# Nanobody mutations against a Spirosoma telluris protein

The target is a gliding motility-associated C-terminal domain-containing protein from Spirosoma telluris.

Target sequence: MLNLCEPRVNVPDAFTPNNDGVNDVLQIFTAYISDYEFRIYNRWGEVIFASDNPEQKWDGTYHGSTYPSMLYPYIITYKSESFPERSRVVKRGSVLLIR

Starting nanobody, numbered sequentially: EVQLVESGGGLVQAGGSLRLSCAASGFDGRSHNPTWYRQAPGKEREWVAAITVVIMKYYADSVKGRFTISRDNSKNTVYLQMNSLKPEDTAVYYCNVLRRELQRTPIYYWGQGTQVTVSS

Predicted complex (target, then binder):
């Protein structure tokens, strides 16, 4: 029985990339997923972070530029590893970057 | 269409208090993280406070302990209670909601702003 293998994606609601050793990167927590895609957008709608690897973390920069304290929208898509017959999931949210 | 109306600004002496309101319409408020920003003349717009869908509240260091964000989802309204105001809090205050479209790049929505002036 595979009911305990439900796909999970948890995005922290905030992180603090201020180099104090605490929550300096945005880390996504996942279980039982495949075909992961994660994108973060700026206030102009441009993609400023993109990853297909849940272990890749975002430090609040893009091409060497730091991004200010702001609410940044994201979109994550994924499939269930344990239930491949299920449709791809689209999860929308936002993360607060605090400096 | 999304509409945001800030109100509650004004002139107040240092040490005083103001309560800002941001009334939102034209969208489902359950999915948005309302956020307050401010912009003083000649400065960049800066983040002040946010409240998330999971009811966590976050504040910029410069306002911690003095400002309180809250919301009333039944009225689609967000509040910013500002206590112990300082002249450096003088700015136009903007509320923002992030509309999350299922099939589109997310879009920021801004209000017109409300002026807060703190005299010394």

All structures and binding effects here are computed rather than measured.

## Round 1: Y108D

The binder's Y108, in CDR3, packs against target R43, M70 and P73 and hydrogen-bonds to the L71 backbone. Does Y108D tend to improve or spoil binding?

Prediction: It tends to spoil it, so the starting design remains the parent, the best so far. No reliable pose emerges. In this setting, aspartate may not make up for the ring's lost packing.

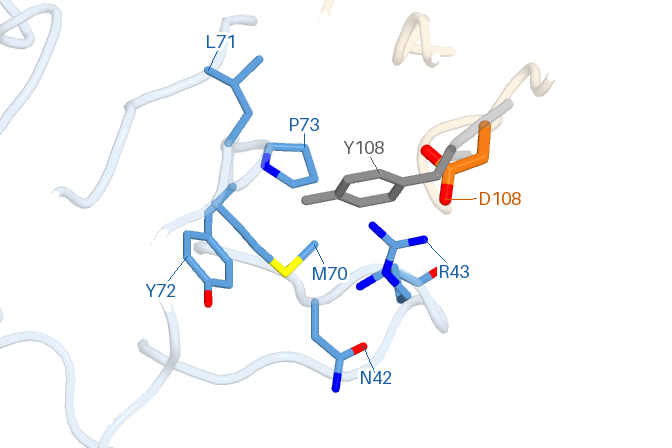
Y108D near target R43, M70 and P73, with the old side chain gray, the new one orange and target residues blue. Throughout, dashed lines are the polar contacts of just the one model drawn; a bond that most other predictions lack is treated as absent in the text.

## Round 2: Y58L/E101Q

In CDR2, Y58 hydrogen-bonds to target D13 and rests against A14, L96 and I98. CDR3's E101 only grazes target R92. How does Y58L/E101Q fare against the parent?

Prediction: It fares worse, with no dependable pose. Leucine cannot make tyrosine's hydrogen bond and glutamine removes a charge, but their effects cannot be separated.

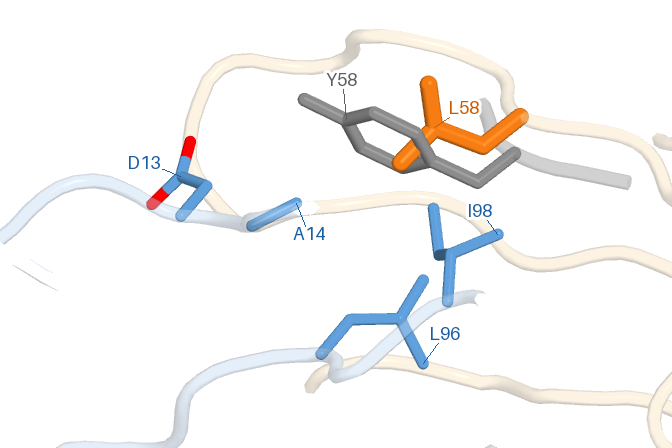
Y58L beside target D13, A14, L96 and I98.

## Round 3: Y108V

Valine replaces the tyrosine lying against target R43, M70 and P73. Is Y108V a gain, a loss or a wash?

Prediction: A loss, with placement uncertain. Valine is hydrophobic but probably too short to preserve those contacts, and it offers no polar group instead.

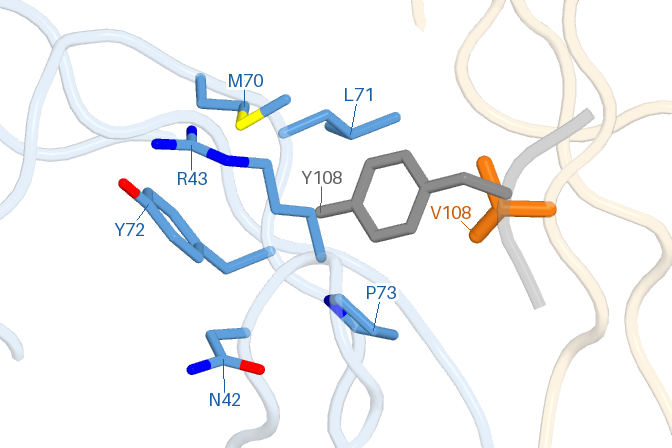
Y108V laid onto the parent's pose near target R43, M70 and P73.

## Round 4: A50S

CDR2's A50 touches target L96. Could A50S weaken the interaction?

Prediction: Yes, it likely weakens it, and no clear pose results. A hydroxyl may be poorly accommodated beside a nonpolar leucine.

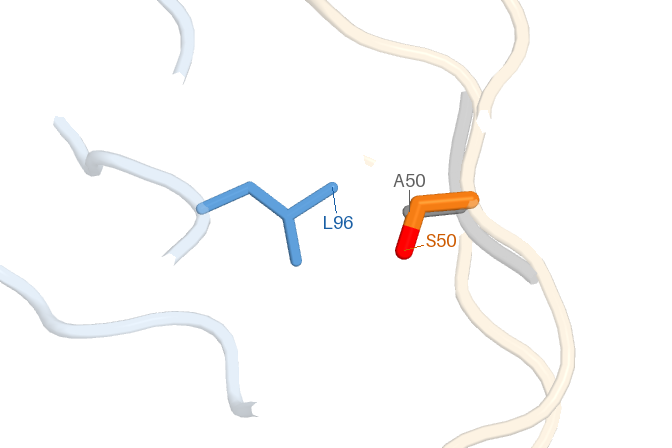
A50S next to target L96.

## Round 5: Y58E

Glutamate replaces the tyrosine spanning target D13, A14, L96 and I98. Is complex formation favored or disfavored by Y58E?

Prediction: Disfavored, and the docking is unresolved. Glutamate plausibly repels D13 while giving up the ring's hydrophobic contacts.

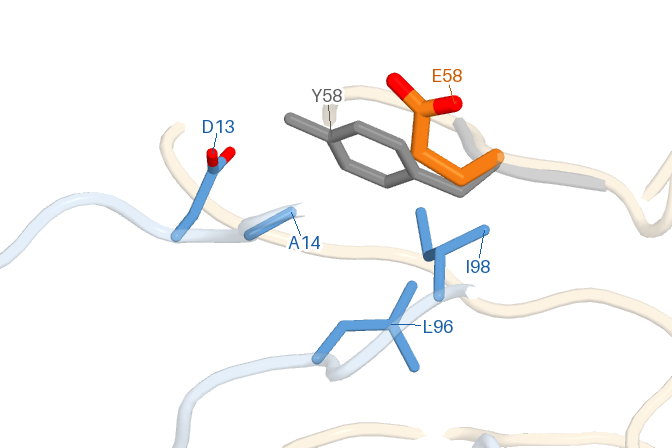
Y58E overlaid on the parent's pose by target D13, A14, L96 and I98.

## Round 6: L102P/Y108D

CDR3's L102 brushes target R92, while Y108 contacts target R43, M70, L71 and P73. Does L102P/Y108D tend to improve or spoil binding?

Prediction: It tends to spoil it, leaving no trustworthy pose. Y108D alone already hurts this parent, so proline's own effect is unknown.

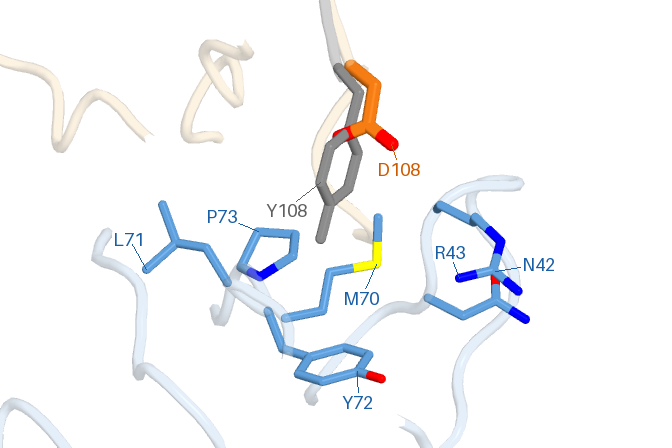
Y108D placed on the parent's pose near target R43, M70 and P73.

## Round 7: T52F

CDR2's T52 packs only against target D13. How does T52F compare with the parent?

Prediction: It fares better and becomes the parent. F52 keeps the D13 contact and adds target L71, S94, V95 and L96, although the binder's A50 loses touch with L96. The ring likely covers hydrophobic surface that threonine cannot reach.

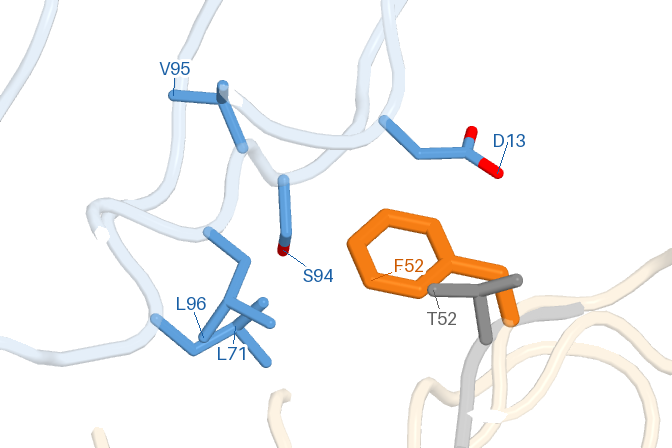
T52F among target D13, L71, S94, V95 and L96.

## Round 8: F52M/Y58V

F52 covers the patch around target L71 and L96, while Y58 bonds to target D13 and touches A14 and L96. Is F52M/Y58V a gain, a loss or a wash?

Prediction: A large loss, without a credible pose. Flexible methionine and short valine may fit less snugly than two rings, though either change could dominate.

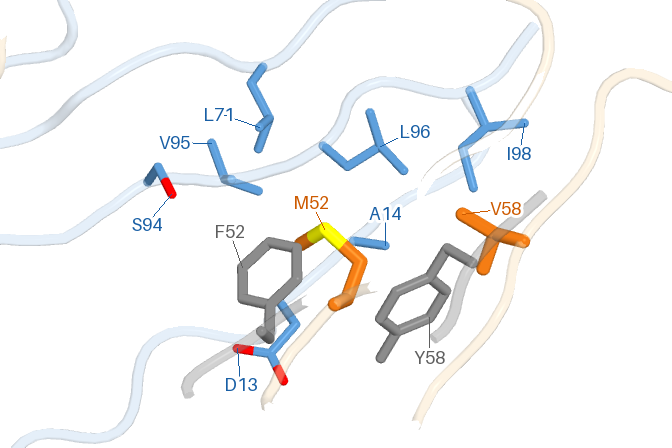
F52M/Y58V facing target D13, A14, L71 and L96.

## Round 9: Y58F/P106K

Y58 hydrogen-bonds to target D13, and CDR3's P106 sits against target Y41 and P73. Could Y58F/P106K weaken the interaction?

Prediction: Yes, it likely weakens it greatly, and placement is uncertain. Phenylalanine lacks the bonding hydroxyl, while lysine brings charge to a largely nonpolar spot. Either could be responsible.

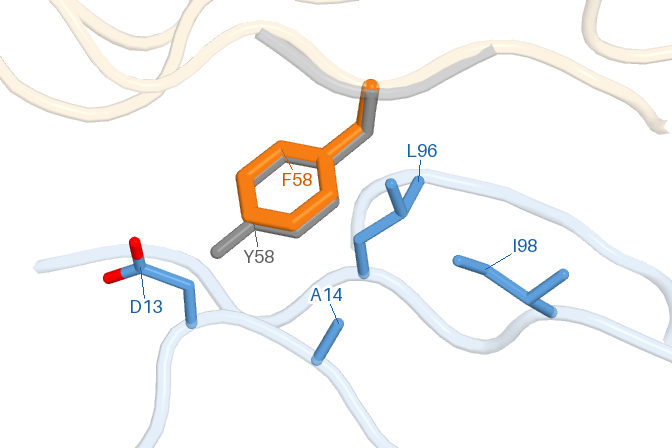
Y58F superimposed on the parent's pose beside target D13, A14 and L96.

## Round 10: Y58N/Y108F

Besides packing, Y58 bonds to target D13 and Y108 to the target's L71 backbone. Does Y58N/Y108F favor or disfavor complex formation?

Prediction: It strongly disfavors it, and no convincing pose appears. Asparagine's shorter reach and phenylalanine's missing hydroxyl could each contribute.

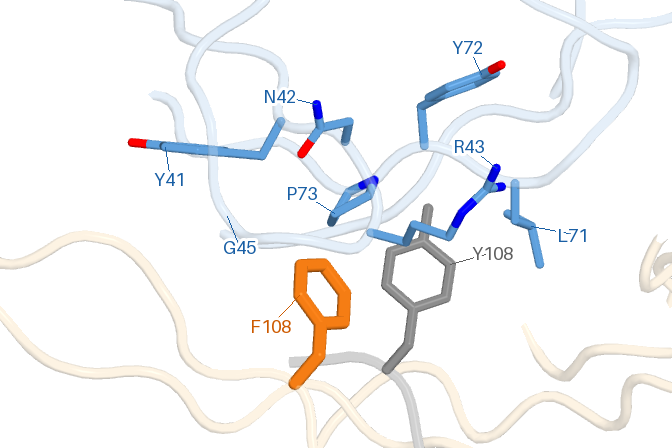
Y108F near target R43, L71 and P73.

## Round 11: P106F

P106 rests on target Y41 and P73. Does P106F tend to improve or spoil binding?

Prediction: It tends to improve it, and F106 is carried forward. The ring leaves Y41 and packs against target P73, I75 and R92, probably burying more surface. This outweighs lost contacts from the binder's F52, T105 and W110, and R100's closeness to the like-charged target R92.

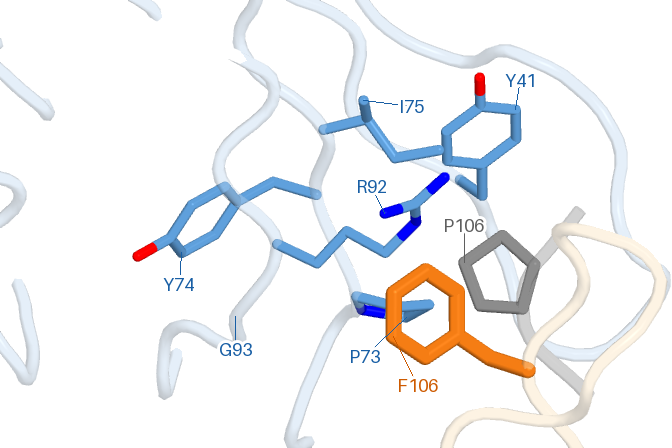
P106F among target Y41, P73, I75 and R92.

## Round 12: L98F/Y108D

CDR3's L98 nestles against target L71 and P73, and Y108 still contacts target R43, M70, L71 and P73. How does L98F/Y108D fare against the parent?

Prediction: It fares far worse, with no settled pose. Phenylalanine may crowd leucine's space, but the loss of Y108's packing is an equally possible cause.

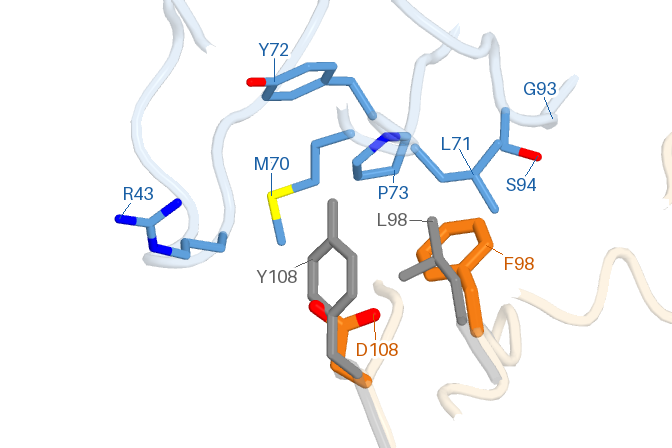
L98F/Y108D laid onto the parent's pose by target R43, M70, L71 and P73.

## Round 13: F106I

F106 lies against target P73, I75 and R92. Is F106I a gain, a loss or a wash?

Prediction: A large loss, with no reliable docking. Hydrophobicity alone seems insufficient, as branched isoleucine lacks the ring's reach and flat face.

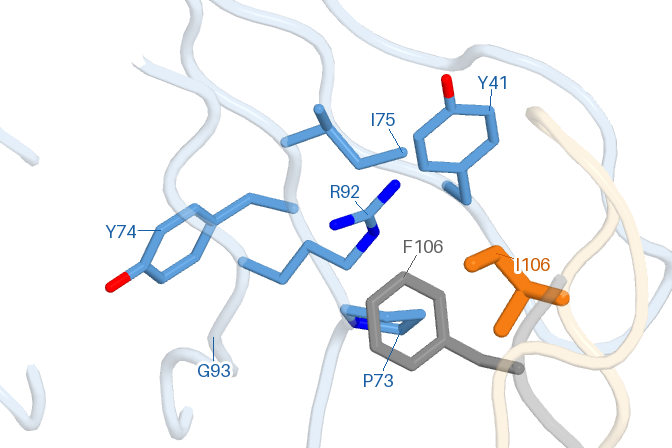
F106I near target P73, I75 and R92.

## Round 14: Y58W/Y108F

Y58 and Y108 retain their packing and their hydrogen bonds to target D13 and L71, respectively. Could Y58W/Y108F weaken the interaction?

Prediction: Yes, it likely weakens it severely, and the pose is undetermined. Both positions stay aromatic, so the missing hydroxyls or tryptophan's bulk may be to blame.

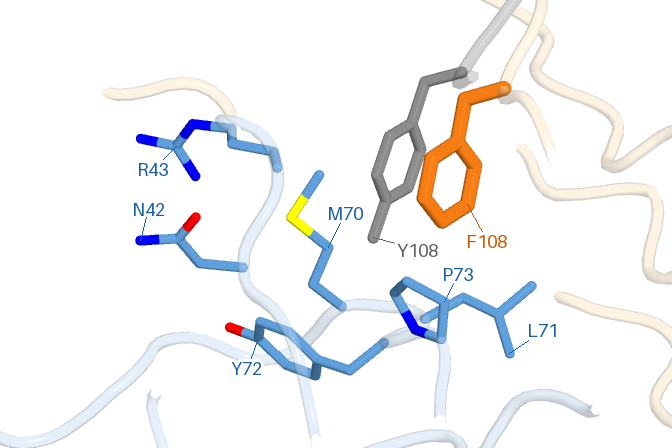
Y108F overlaid on the parent's pose near target R43, M70 and L71.

## Round 15: M56R/R100D

CDR2's M56 only skims target D13, while CDR3's R100 presses against target R92, positive against positive. Is complex formation favored or disfavored by M56R/R100D?

Prediction: Favored, and this becomes the parent. R56 packs against D13 and forms a salt bridge with it, while D100 forms one with R92. Better charge matching probably explains the gain, though neither mutation is tested alone.

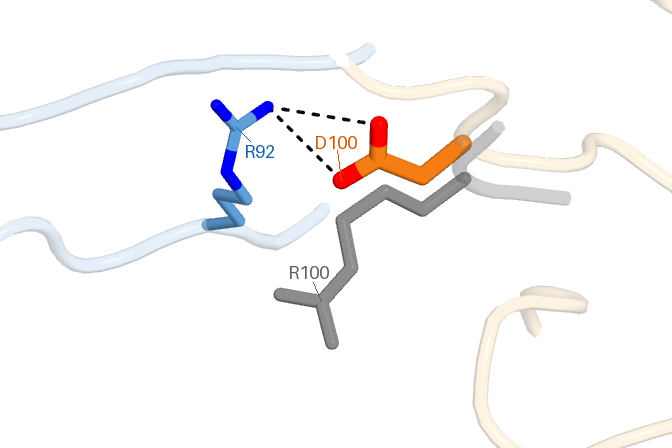
R100D beside target R92.

## Round 16: R104G/Y108D

CDR3's R104 packs against target Y41 and I75, near the like-charged R39. Y108 touches target R43 and M70 and bonds to the L71 backbone. Does R104G/Y108D tend to improve or spoil binding?

Prediction: It tends to improve it, and both mutations are kept. G104's backbone hydrogen-bonds to target R92, and D108 forms a salt bridge with target R43. R43 also gains hydrogen bonds from the binder's Y37 and N96 and packing from L98. D100 loses its salt bridge, and F106 its contact with target I75.

Glycine may relieve repulsion and let the loop settle differently, making aspartate useful at 108. That remains an inference, since the parent has also changed since the earlier Y108D rounds.

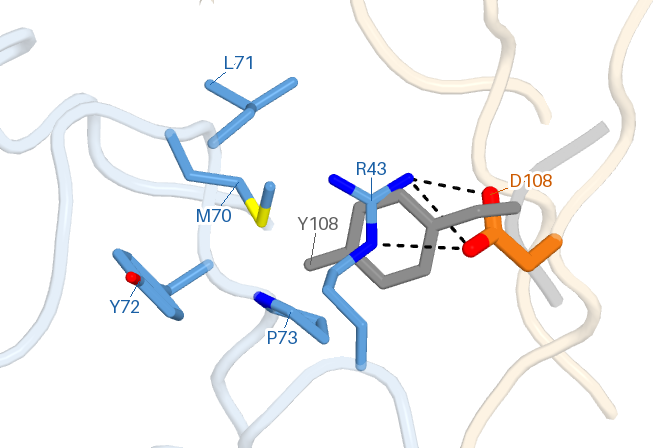
Y108D near target R43, M70 and L71.

## The resulting design

The best design carries T52F/M56R/R100D/R104G/P106F/Y108D. It is predicted to bind far better than the start, with a confidently modelled interface.

Final sequence: EVQLVESGGGLVQAGGSLRLSCAASGFDGRSHNPTWYRQAPGKEREWVAAIFVVIRKYYADSVKGRFTISRDNSKNTVYLQMNSLKPEDTAVYYCNVLRDELQGTFIDYWGQGTQVTVSS

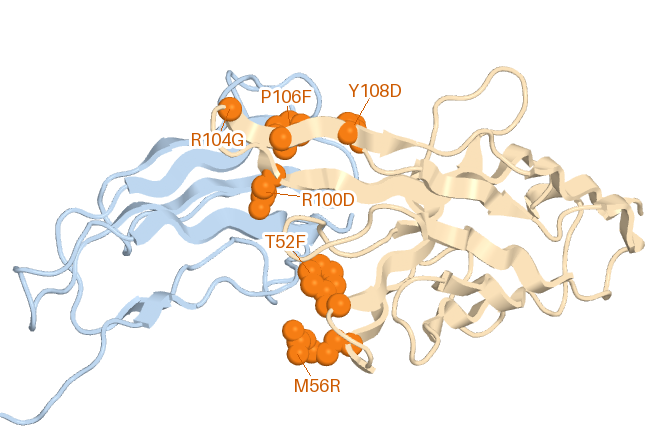
The final complex, with the target pale blue, the binder pale orange and side chains that differ from the start as orange spheres.

## What this target wants

The predictions favor phenylalanine at binder position 52, covering target L71 and L96, and at 106, against target P73. They also favor keeping Y58, which combines hydrophobic packing with a hydrogen bond to target D13. Every variant replacing it scores worse, though most carry a second mutation. Framework Y37 and W47 and CDR3's L98 supply further packing.

Around this core, the predictions favor complementary charge: arginine at 56 for target D13, and less positive charge in CDR3, which faces target R39, R43 and R92. In the final model, D100 only packs against R92, whose hydrogen bonds come from the backbone of binder residues 101, 104 and 105. Aspartate at 108 pairs with R43 but is favored only in the design that also has G104.

The predictions argue against serine at 50, glutamate at 58, isoleucine at 106, and shortening Y108 in an otherwise unchanged loop.